# Nanobody variants against ribonuclease P protein component

The target is the ribonuclease P protein component from a Bdellovibrionales bacterium.

Target sequence: MSKVVTERFPKTARLLRTSDFSFRPFRRYETASFRIFYTTAGSGRLGLSISKRVLKNASARNRVRRLAREAFRKNRELFAGMDLNVVGRDRLREAWKHLSTKEVASELSDFIAKTR

Starting nanobody, numbered sequentially along the chain: QVQLVESGGGLVQSGDSLRLSCTASGRTSDIVLIGWYRQAPGKRRELVADIQSSGTIFYADSVKGRFTISRDNTKDTVYLQMNSLKPEDTAVYYCNALDGIESPDYWGKGTQVTVSS

The predicted pose of the binder on its target:
């Protein structure tokens, strides 16, 4: 059974309030499967949001969340000092079954390369 | 800014083939994903196939084995070869491109594909 990661962010698709991170606005990056809102003035927090509008099936949402959490956990040092709010893109509606560990890792590499 | 222009749509019979083209112009160097969506009347627009700048390709289950996406990076053109067409493939086909930094996605105007039985 995969390790369960408890989320610290609310269920909404955004960080709590911008004022909770008041010294910097968050920035935005899009990969094939995810829209990533981030700040480099963070404390290593991760939010994951997959809307029912994107994926109606709870098991599909859970699979995508698990893949994303694993990728973040295995690469935590690359995200040091960042807060991330990772939102599933509509592309997942058709692509979620074919999303693999390799593909998520590739998308994270693109994010880090373009934003660090 | 990116502009996308589709071509190649038309009216064909079941079993026929068509080849769609999408040409991107403007600031195309930052495109990380380009591909095709389709929308039939009364339905949600759905992803058909796309290709990432890395070369990774996705096909929707409904078209896998029948459709082939390819690109010519020297011309910023992406093709969708559609074989063994079915009436269920009837839709407006849209080219879509993603710039990782800019949002929202870029969309073409669409090209109609009609497959009669």
């Amino acid at each position: 059974m995969s390790k369960v990661v408890t989320e610290r962010f609310p269920k909404t698709a955004r960080l709590l309030r911008t004022s909770d991170f008041s010294f910097r606005p968050f920035r935005r990056y899009e990969t094939a499967s995810f829209r990533i809102f981030y700040t480099t003035a963070g404390s290593g927090r991760l939010g994951l949001s997959i809307s029912k509008r994107v994926l109606k099936n709870a098991s599909a949402r859970n699979r995508v969340r698990r893949l994303a959490r694993e990728a973040f956990r295995k690469n935590r040092e690359l995200f040091a000092g960042m807060d991330l709010n990772v939102v599933g893109r509509d592309r997942l509606r058709e692509a979620w079954k074919h999303l693999s560990t390799k593909e998520v890792a590739s998308e994270l590499s693109d994010f880090i390369a373009k934003t660090r | 800014q990116v502009q996308l222009v589709e071509s190649g749509g038309g009216l064909v019979q079941s079993g026929d083939s068509l080849r769609l083209s999408c040409t991107a112009s403007g600031r195309t160097s930052d495109i990380v994903l380009i591909g095709w969506y389709r929308q039939a009347p009364g339905k949600r627009r759905e992803l058909v196939a796309d290709i990432q700048s890395s070369g990774t390709i996705f096909y929707a289950d409904s078209v896998k084995g029948r459709f082939t996406i390819s690109r010519d990076n020297t011309k910023d053109t992406v093709y969708l070869q559609m074989n063994s067409l079915k009436p269920e493939d009837t839709a407006v086909y849209y080219c879509n491109a993603l710039d990782g930094i800019e949002s929202p996605d870029y969309w073409g105007k669409g090209t109609q594909v009609t497959v009669s039985s």

All structures and binding outcomes here are computational predictions, not measurements.

## 1. Positions 50, 58 and 100

The first variant changes the binder's D to K at position 50, F to N at 58 and G to N at 100. Predicted binding is much weaker than for the starting design, which remains the current lead.

The variant has no reliable pose. Originally, CDR2's D50 forms a salt bridge with target R91, F58 rests against target E94, A95 and H98, and CDR3's G100 hydrogen-bonds backbone to backbone with target E30. Lysine may repel R91, and asparagine cannot supply an aromatic face.

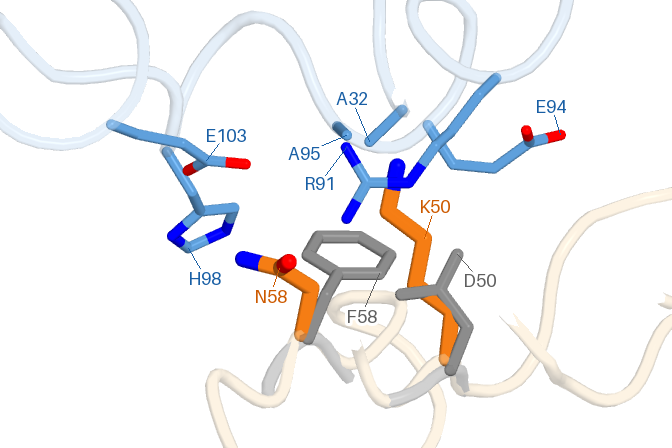
D to K at 50 and F to N at 58, overlaid on the earlier pose near target R91, E94 and H98, with old side chains gray, new ones orange and target residues blue. Each close-up shows one of several predicted models, with close polar atoms joined by dashes; the text follows the consensus of the predictions, so the two can differ.

## 2. Positions 32, 100 and 105

With V to I at position 32, G to Q at 100 and D to A at 105, predicted binding is essentially unchanged. The current lead stays.

The pose shifts. In CDR1, I32 meets target T31, where valine only grazed nearby residues. Q100 keeps the backbone bond to target E30 and adds packing and a hydrogen bond with target Y29. A105 gives up both a salt bridge to target R89 and a repulsion from E30. Gains and losses may cancel.

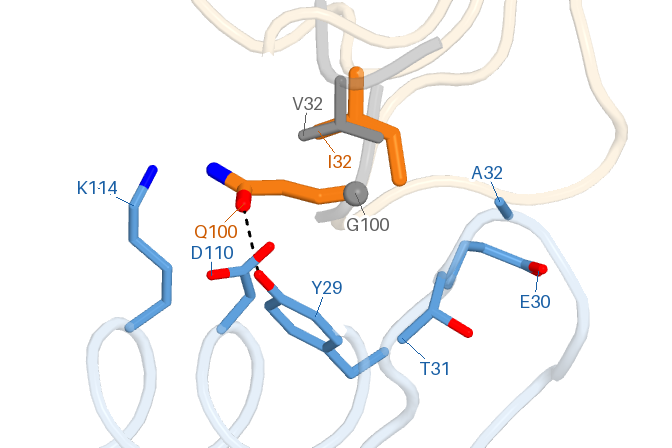
G to Q at 100 and V to I at 32, near target Y29, E30 and T31.

## 3. Positions 33, 58 and 100

This variant combines L to H at position 33, F to L at 58 and G to S at 100. Predicted binding is far weaker.

No dependable pose emerges. In the current lead, CDR1's L33 sits against target A32, a small nonpolar residue that polar histidine may suit poorly. Leucine at 58 stays hydrophobic but may cover less of the target helix.

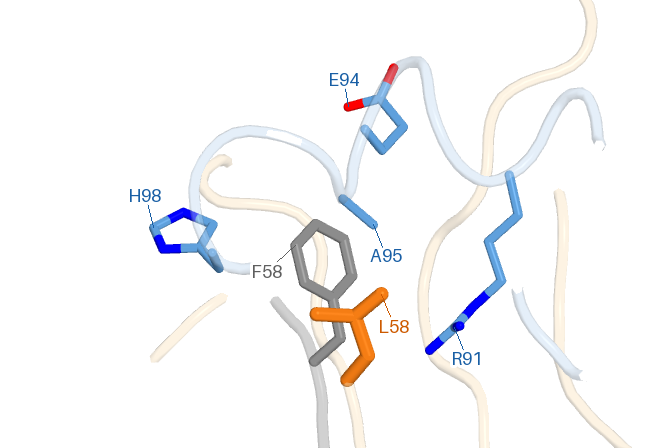
F to L at 58, near target E94, A95 and H98.

## 4. Positions 32, 103 and 105

The edits are V to R at position 32, S to Y at 103 and D to E at 105. They leave predicted binding much weaker.

The binder's placement becomes uncertain. V32 and S103 contribute little direct contact in the current lead, so their bulky replacements may crowd the interface. Glutamate at 105 keeps the charge that pairs with target R89 but changes its reach.

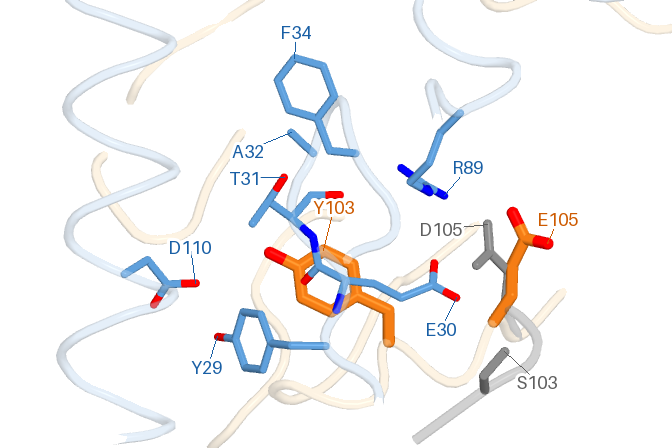
S to Y at 103 and D to E at 105, overlaid on the earlier pose near target E30 and R89.

## 5. Positions 52, 58 and 100

Changing Q to L at position 52, F to V at 58 and G to A at 100 weakens predicted binding sharply.

The pose is unresolved. CDR2's Q52 lies against target A32, a chemically reasonable neighbor for leucine. Shrinking F58 seems the likelier cost, since valine cannot span the same helical surface, but it is not tested alone.

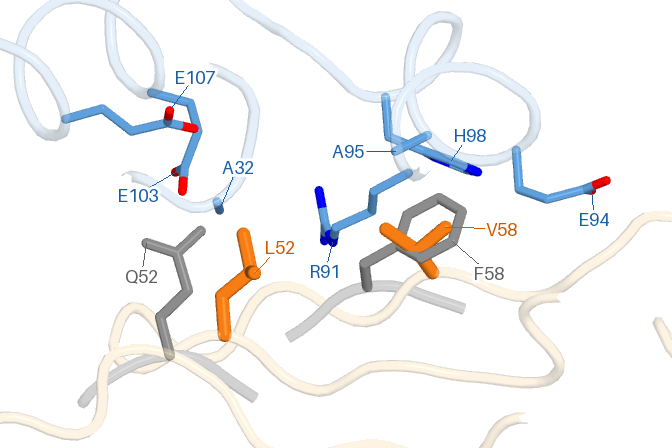
Q to L at 52 and F to V at 58, near target A32, E94 and H98.

## 6. Positions 32, 33 and 58

Here the edits are V to I at position 32, L to P at 33 and F to A at 58. Predicted binding is again far weaker.

There is no trustworthy pose. Variant 2 accommodates I32, so suspicion falls on the others. Proline may distort the backbone facing target A32, and alanine removes the ring that meets target E94, A95 and H98.

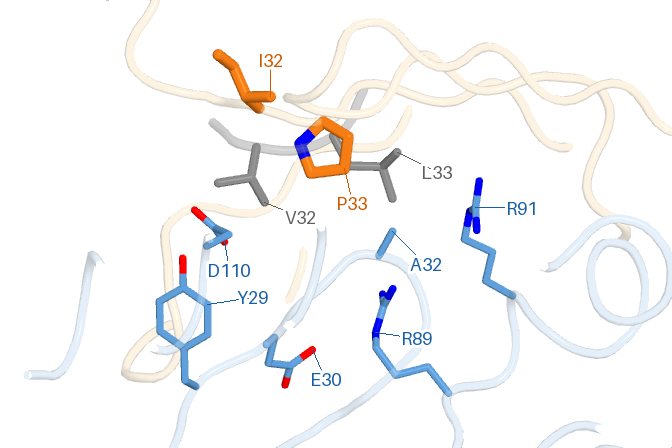
V to I at 32 and L to P at 33, overlaid on the earlier pose near target E30 and A32.

## 7. Positions 33, 50 and 105

With L to E at position 33, D to E at 50 and D to Y at 105, predicted binding is much weaker.

The complex is not modelled with confidence. E33 puts charge where leucine meets target A32, E50 lengthens the partner of target R91, and Y105 cannot form a salt bridge with target R89. Any of these could contribute.

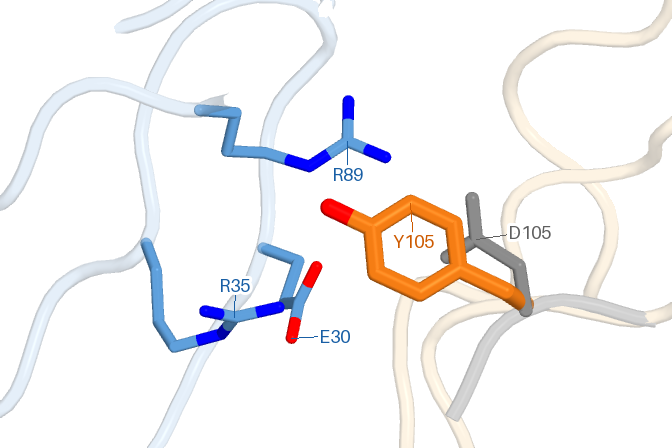
D to Y at 105, overlaid on the earlier pose near target E30, R35 and R89.

## 8. Positions 98, 103 and 105

This variant edits CDR3 with L to G at position 98, S to R at 103 and D to N at 105. Predicted binding is weaker, and the starting design is still the current lead.

The pose is uncertain. Glycine removes a side chain nestled against target E30 and R89, while N105 loses the charge that attracts R89. R103 adds positive charge near an arginine-rich surface, which may also hurt.

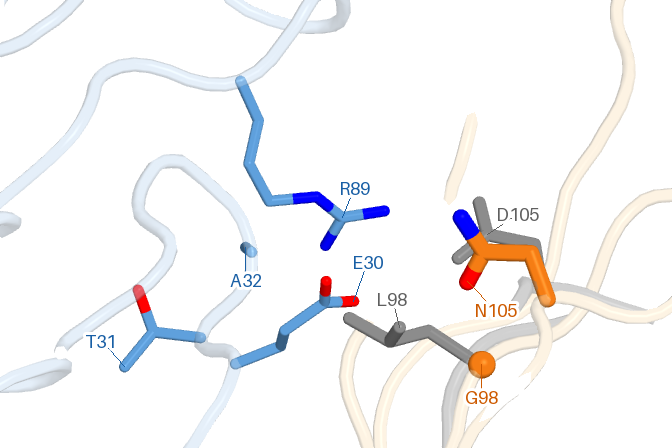
D to N at 105 and L to G at 98, near target E30 and R89.

## 9. Positions 102 and 103

The edits are E to T at position 102 and S to Q at 103, both in CDR3. Predicted binding is much stronger, and this variant becomes the current lead.

Neither original residue makes a lasting contact. In the shifted pose, the longer Q103 lies against target R28 and E30 and hydrogen-bonds to E30, plausibly helping secure the loop. T102 still makes no stable contact, though removing a negative charge could help indirectly.

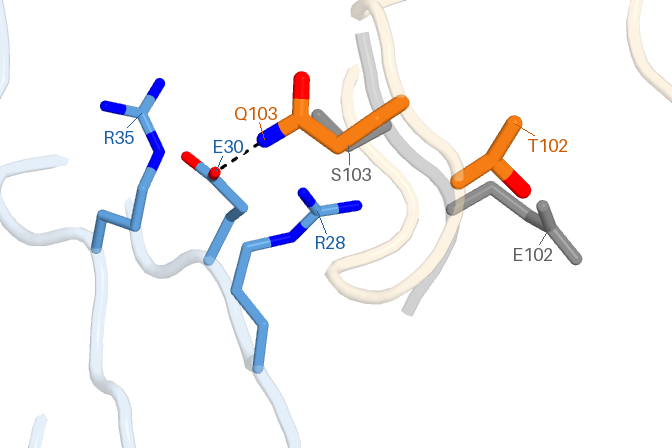
S to Q at 103 and E to T at 102, near target R28, E30 and R35.

## 10. Positions 33 and 103

L to W at position 33 and Q to F at 103 together make predicted binding far weaker than the current lead's.

No reliable pose remains. Tryptophan may be too large beside target A32, and phenylalanine's side chain cannot hydrogen-bond to target E30.

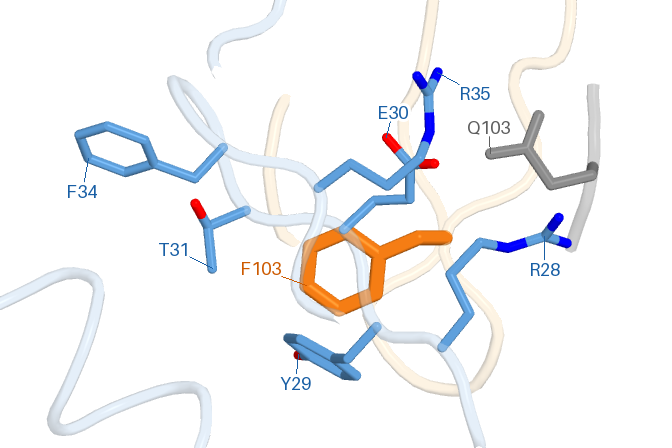
Q to F at 103, overlaid on the earlier pose near target R28 and E30.

## 11. Positions 56 and 103

With T to S at position 56 and Q back to S at 103, predicted binding is weaker. The current lead stays.

Either residue at 56, in CDR2, just brushes target E103. The visible loss is at binder position 103, where serine only skims target R28 and E30, without the hydrogen bond. Glutamine's reach probably helps in this setting.

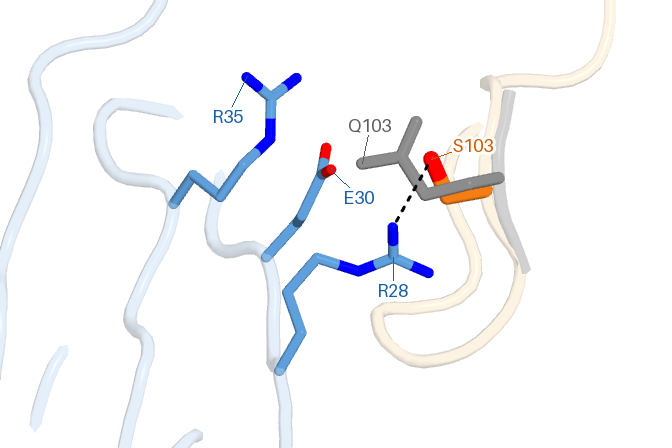
Q to S at 103, near target R28, E30 and R35.

## 12. Positions 28, 53 and 104

This variant changes T to I at position 28, S to R at 53 and P to G at 104. Predicted binding is stronger, making it the current lead.

In CDR2, where serine made no lasting contact, R53 forms a salt bridge with target D110 and a hydrogen bond with target Y29. These plausibly outweigh repulsion from target K114. Positions 28 and 104 make no stable contact before or after.

Elsewhere, binder V32 settles against target T31 and binder T56 against target E103. Binder Q103 loses its hydrogen bond to target E30, and D105 no longer sits close to that like charge.

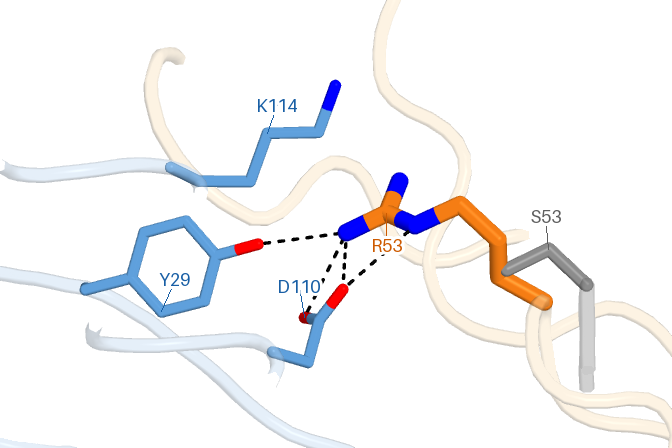
S to R at 53, near target Y29, D110 and K114.

## 13. Positions 52, 54 and 98

The edits are Q to H at position 52, S to N at 54 and L to Y at 98. Predicted binding is much weaker.

The pose cannot be trusted. Tyrosine may overfill L98's place against target E30 and R89, and histidine may fit target A32 less well than glutamine. In the current lead, S54 only grazes target S106.

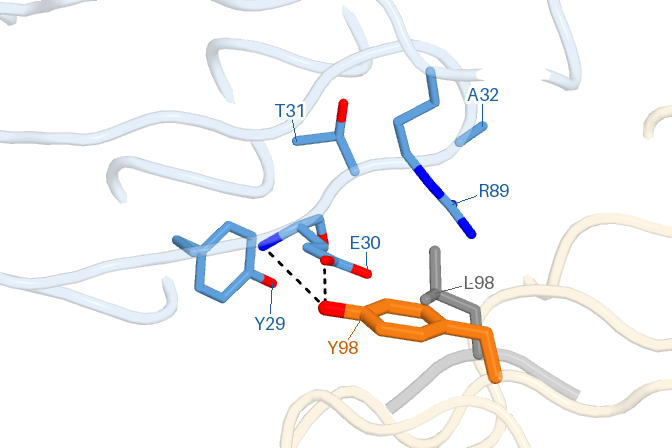
L to Y at 98, near target E30, T31 and R89.

## 14. Positions 52, 54 and 105

Q to H at position 52 and S to N at 54 now accompany D to Y at 105. Predicted binding is far weaker here too.

Y105 trades the salt bridge for packing against target E30 and R89 and hydrogen bonds to R89 and the T31 backbone. Binder Q103 also gains contact with target Y29 and the E30 backbone.

However, H52 only skims target A32, and N54 adds nothing at target S106. Binder V32 and T56 lose their packing, and R53 loses its bond to Y29. The CDR3 gains apparently cannot offset the lost salt bridge and looser CDR1 and CDR2 fit.

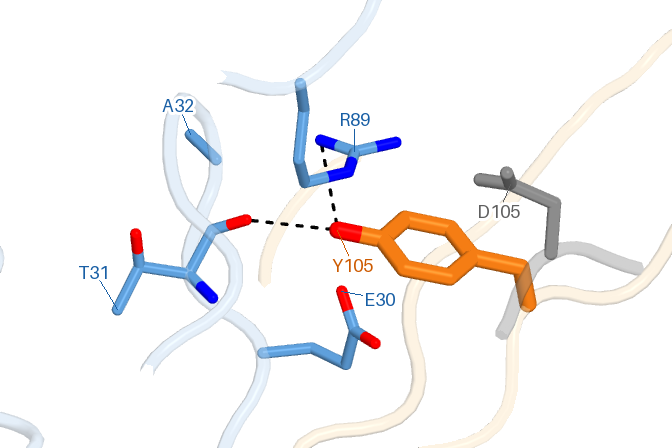
D to Y at 105, near target E30, T31 and R89.

## 15. Positions 31, 52 and 103

With I to L at position 31, Q to L at 52 and Q to S at 103, predicted binding is stronger. This variant becomes the current lead.

L52 keeps the contact with target A32, and its nonpolar side chain plausibly suits alanine better. Position 31 makes no lasting contact either way. Q103 had already lost its stable contacts, which may explain why serine, just brushing target R28, is now acceptable.

Binder T56 loses its packing with target E103, and D105 again approaches target E30, so the contacts alone do not explain the gain.

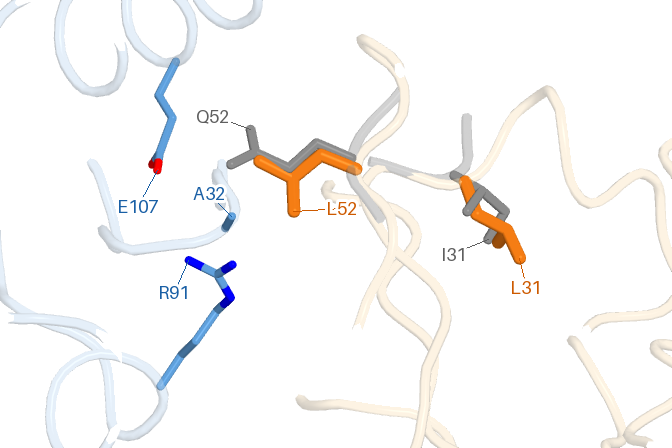
Q to L at 52 and I to L at 31, near target A32, R91 and E107.

## 16. Positions 32, 58 and 98

Changing V to H at position 32, F to E at 58 and L to Y at 98 makes predicted binding much weaker.

The model finds no convincing pose. H32 and Y98 may crowd the target segment around E30 and T31, while E58 replaces a ring with a negative charge beside target E94.

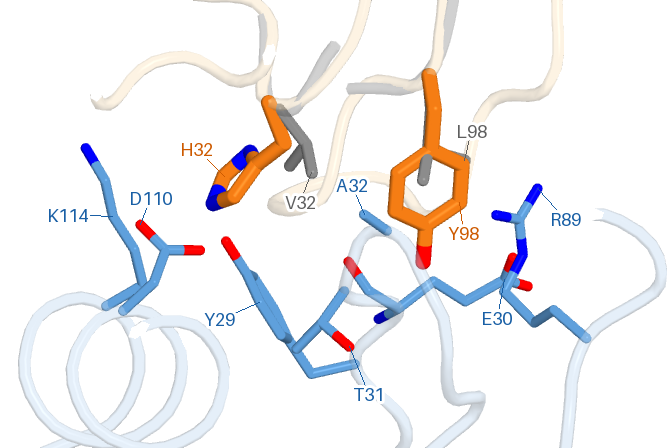
V to H at 32 and L to Y at 98, overlaid on the earlier pose near target E30, T31 and R89.

## 17. Positions 53 and 54

The edits are R to K at position 53 and S to L at 54. Predicted binding is far weaker, and the current lead stays.

K53 loses the bonds to target D110 and Y29 yet remains near the like charge of K114. L54, like serine, only grazes target S106. New hydrogen bonds from binder S103 to target R28 and from the G104 backbone to target E30 do not compensate. Arginine's broad guanidinium group probably matters beyond its charge.

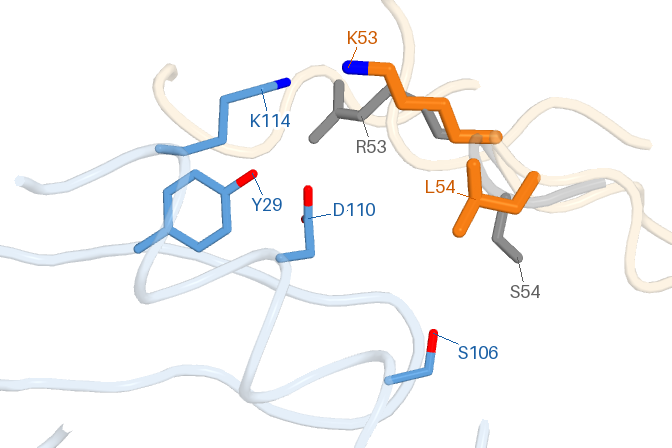
R to K at 53 and S to L at 54, near target Y29, D110 and K114.

## What this target wants

Variant 15 is the best overall, with much stronger predicted binding than the start and a confidently modelled interface. It carries I28, L31, L52, R53, T102 and G104.

Final nanobody: QVQLVESGGGLVQSGDSLRLSCTASGRISDLVLIGWYRQAPGKRRELVADILRSGTIFYADSVKGRFTISRDNTKDTVYLQMNSLKPEDTAVYYCNALDGITSGDYWGKGTQVTVSS

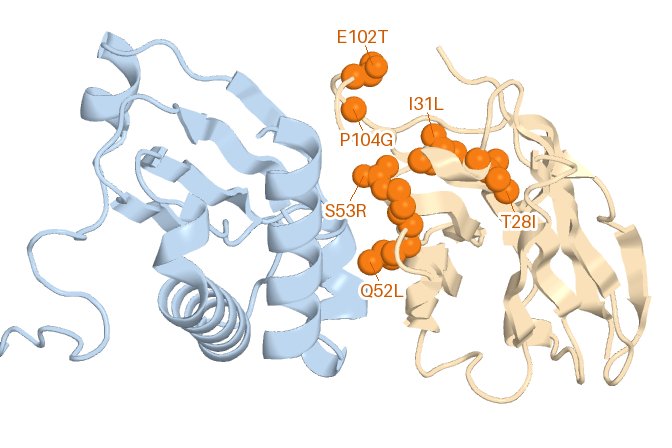
The final complex, with the target pale blue, the binder pale orange and side chains that differ from the start as orange spheres.

The predictions favor moderately sized nonpolar residues against target E30 to A32: V32 beside T31, L33 and L52 beside A32, and L98 against E30 and R89. They favor aromatic F58 against target E94, A95 and H98, with framework L47 and D61 supporting that helical contact.

The favored charge pairs are binder R53 with target D110, D50 with R91 and, less strictly, D105 with R89. CDR3 holds the target's R28 to E30 strand through backbone bonds from G100 and I101. Position 103 does best small or polar, depending on the surrounding design.

The predictions argue against replacing L33, D50, R53, F58 or L98, even conservatively, and against aromatic residues at 103. Every variant that tries these is predicted to bind more weakly, although each carries other edits too, so the individual costs remain inferences.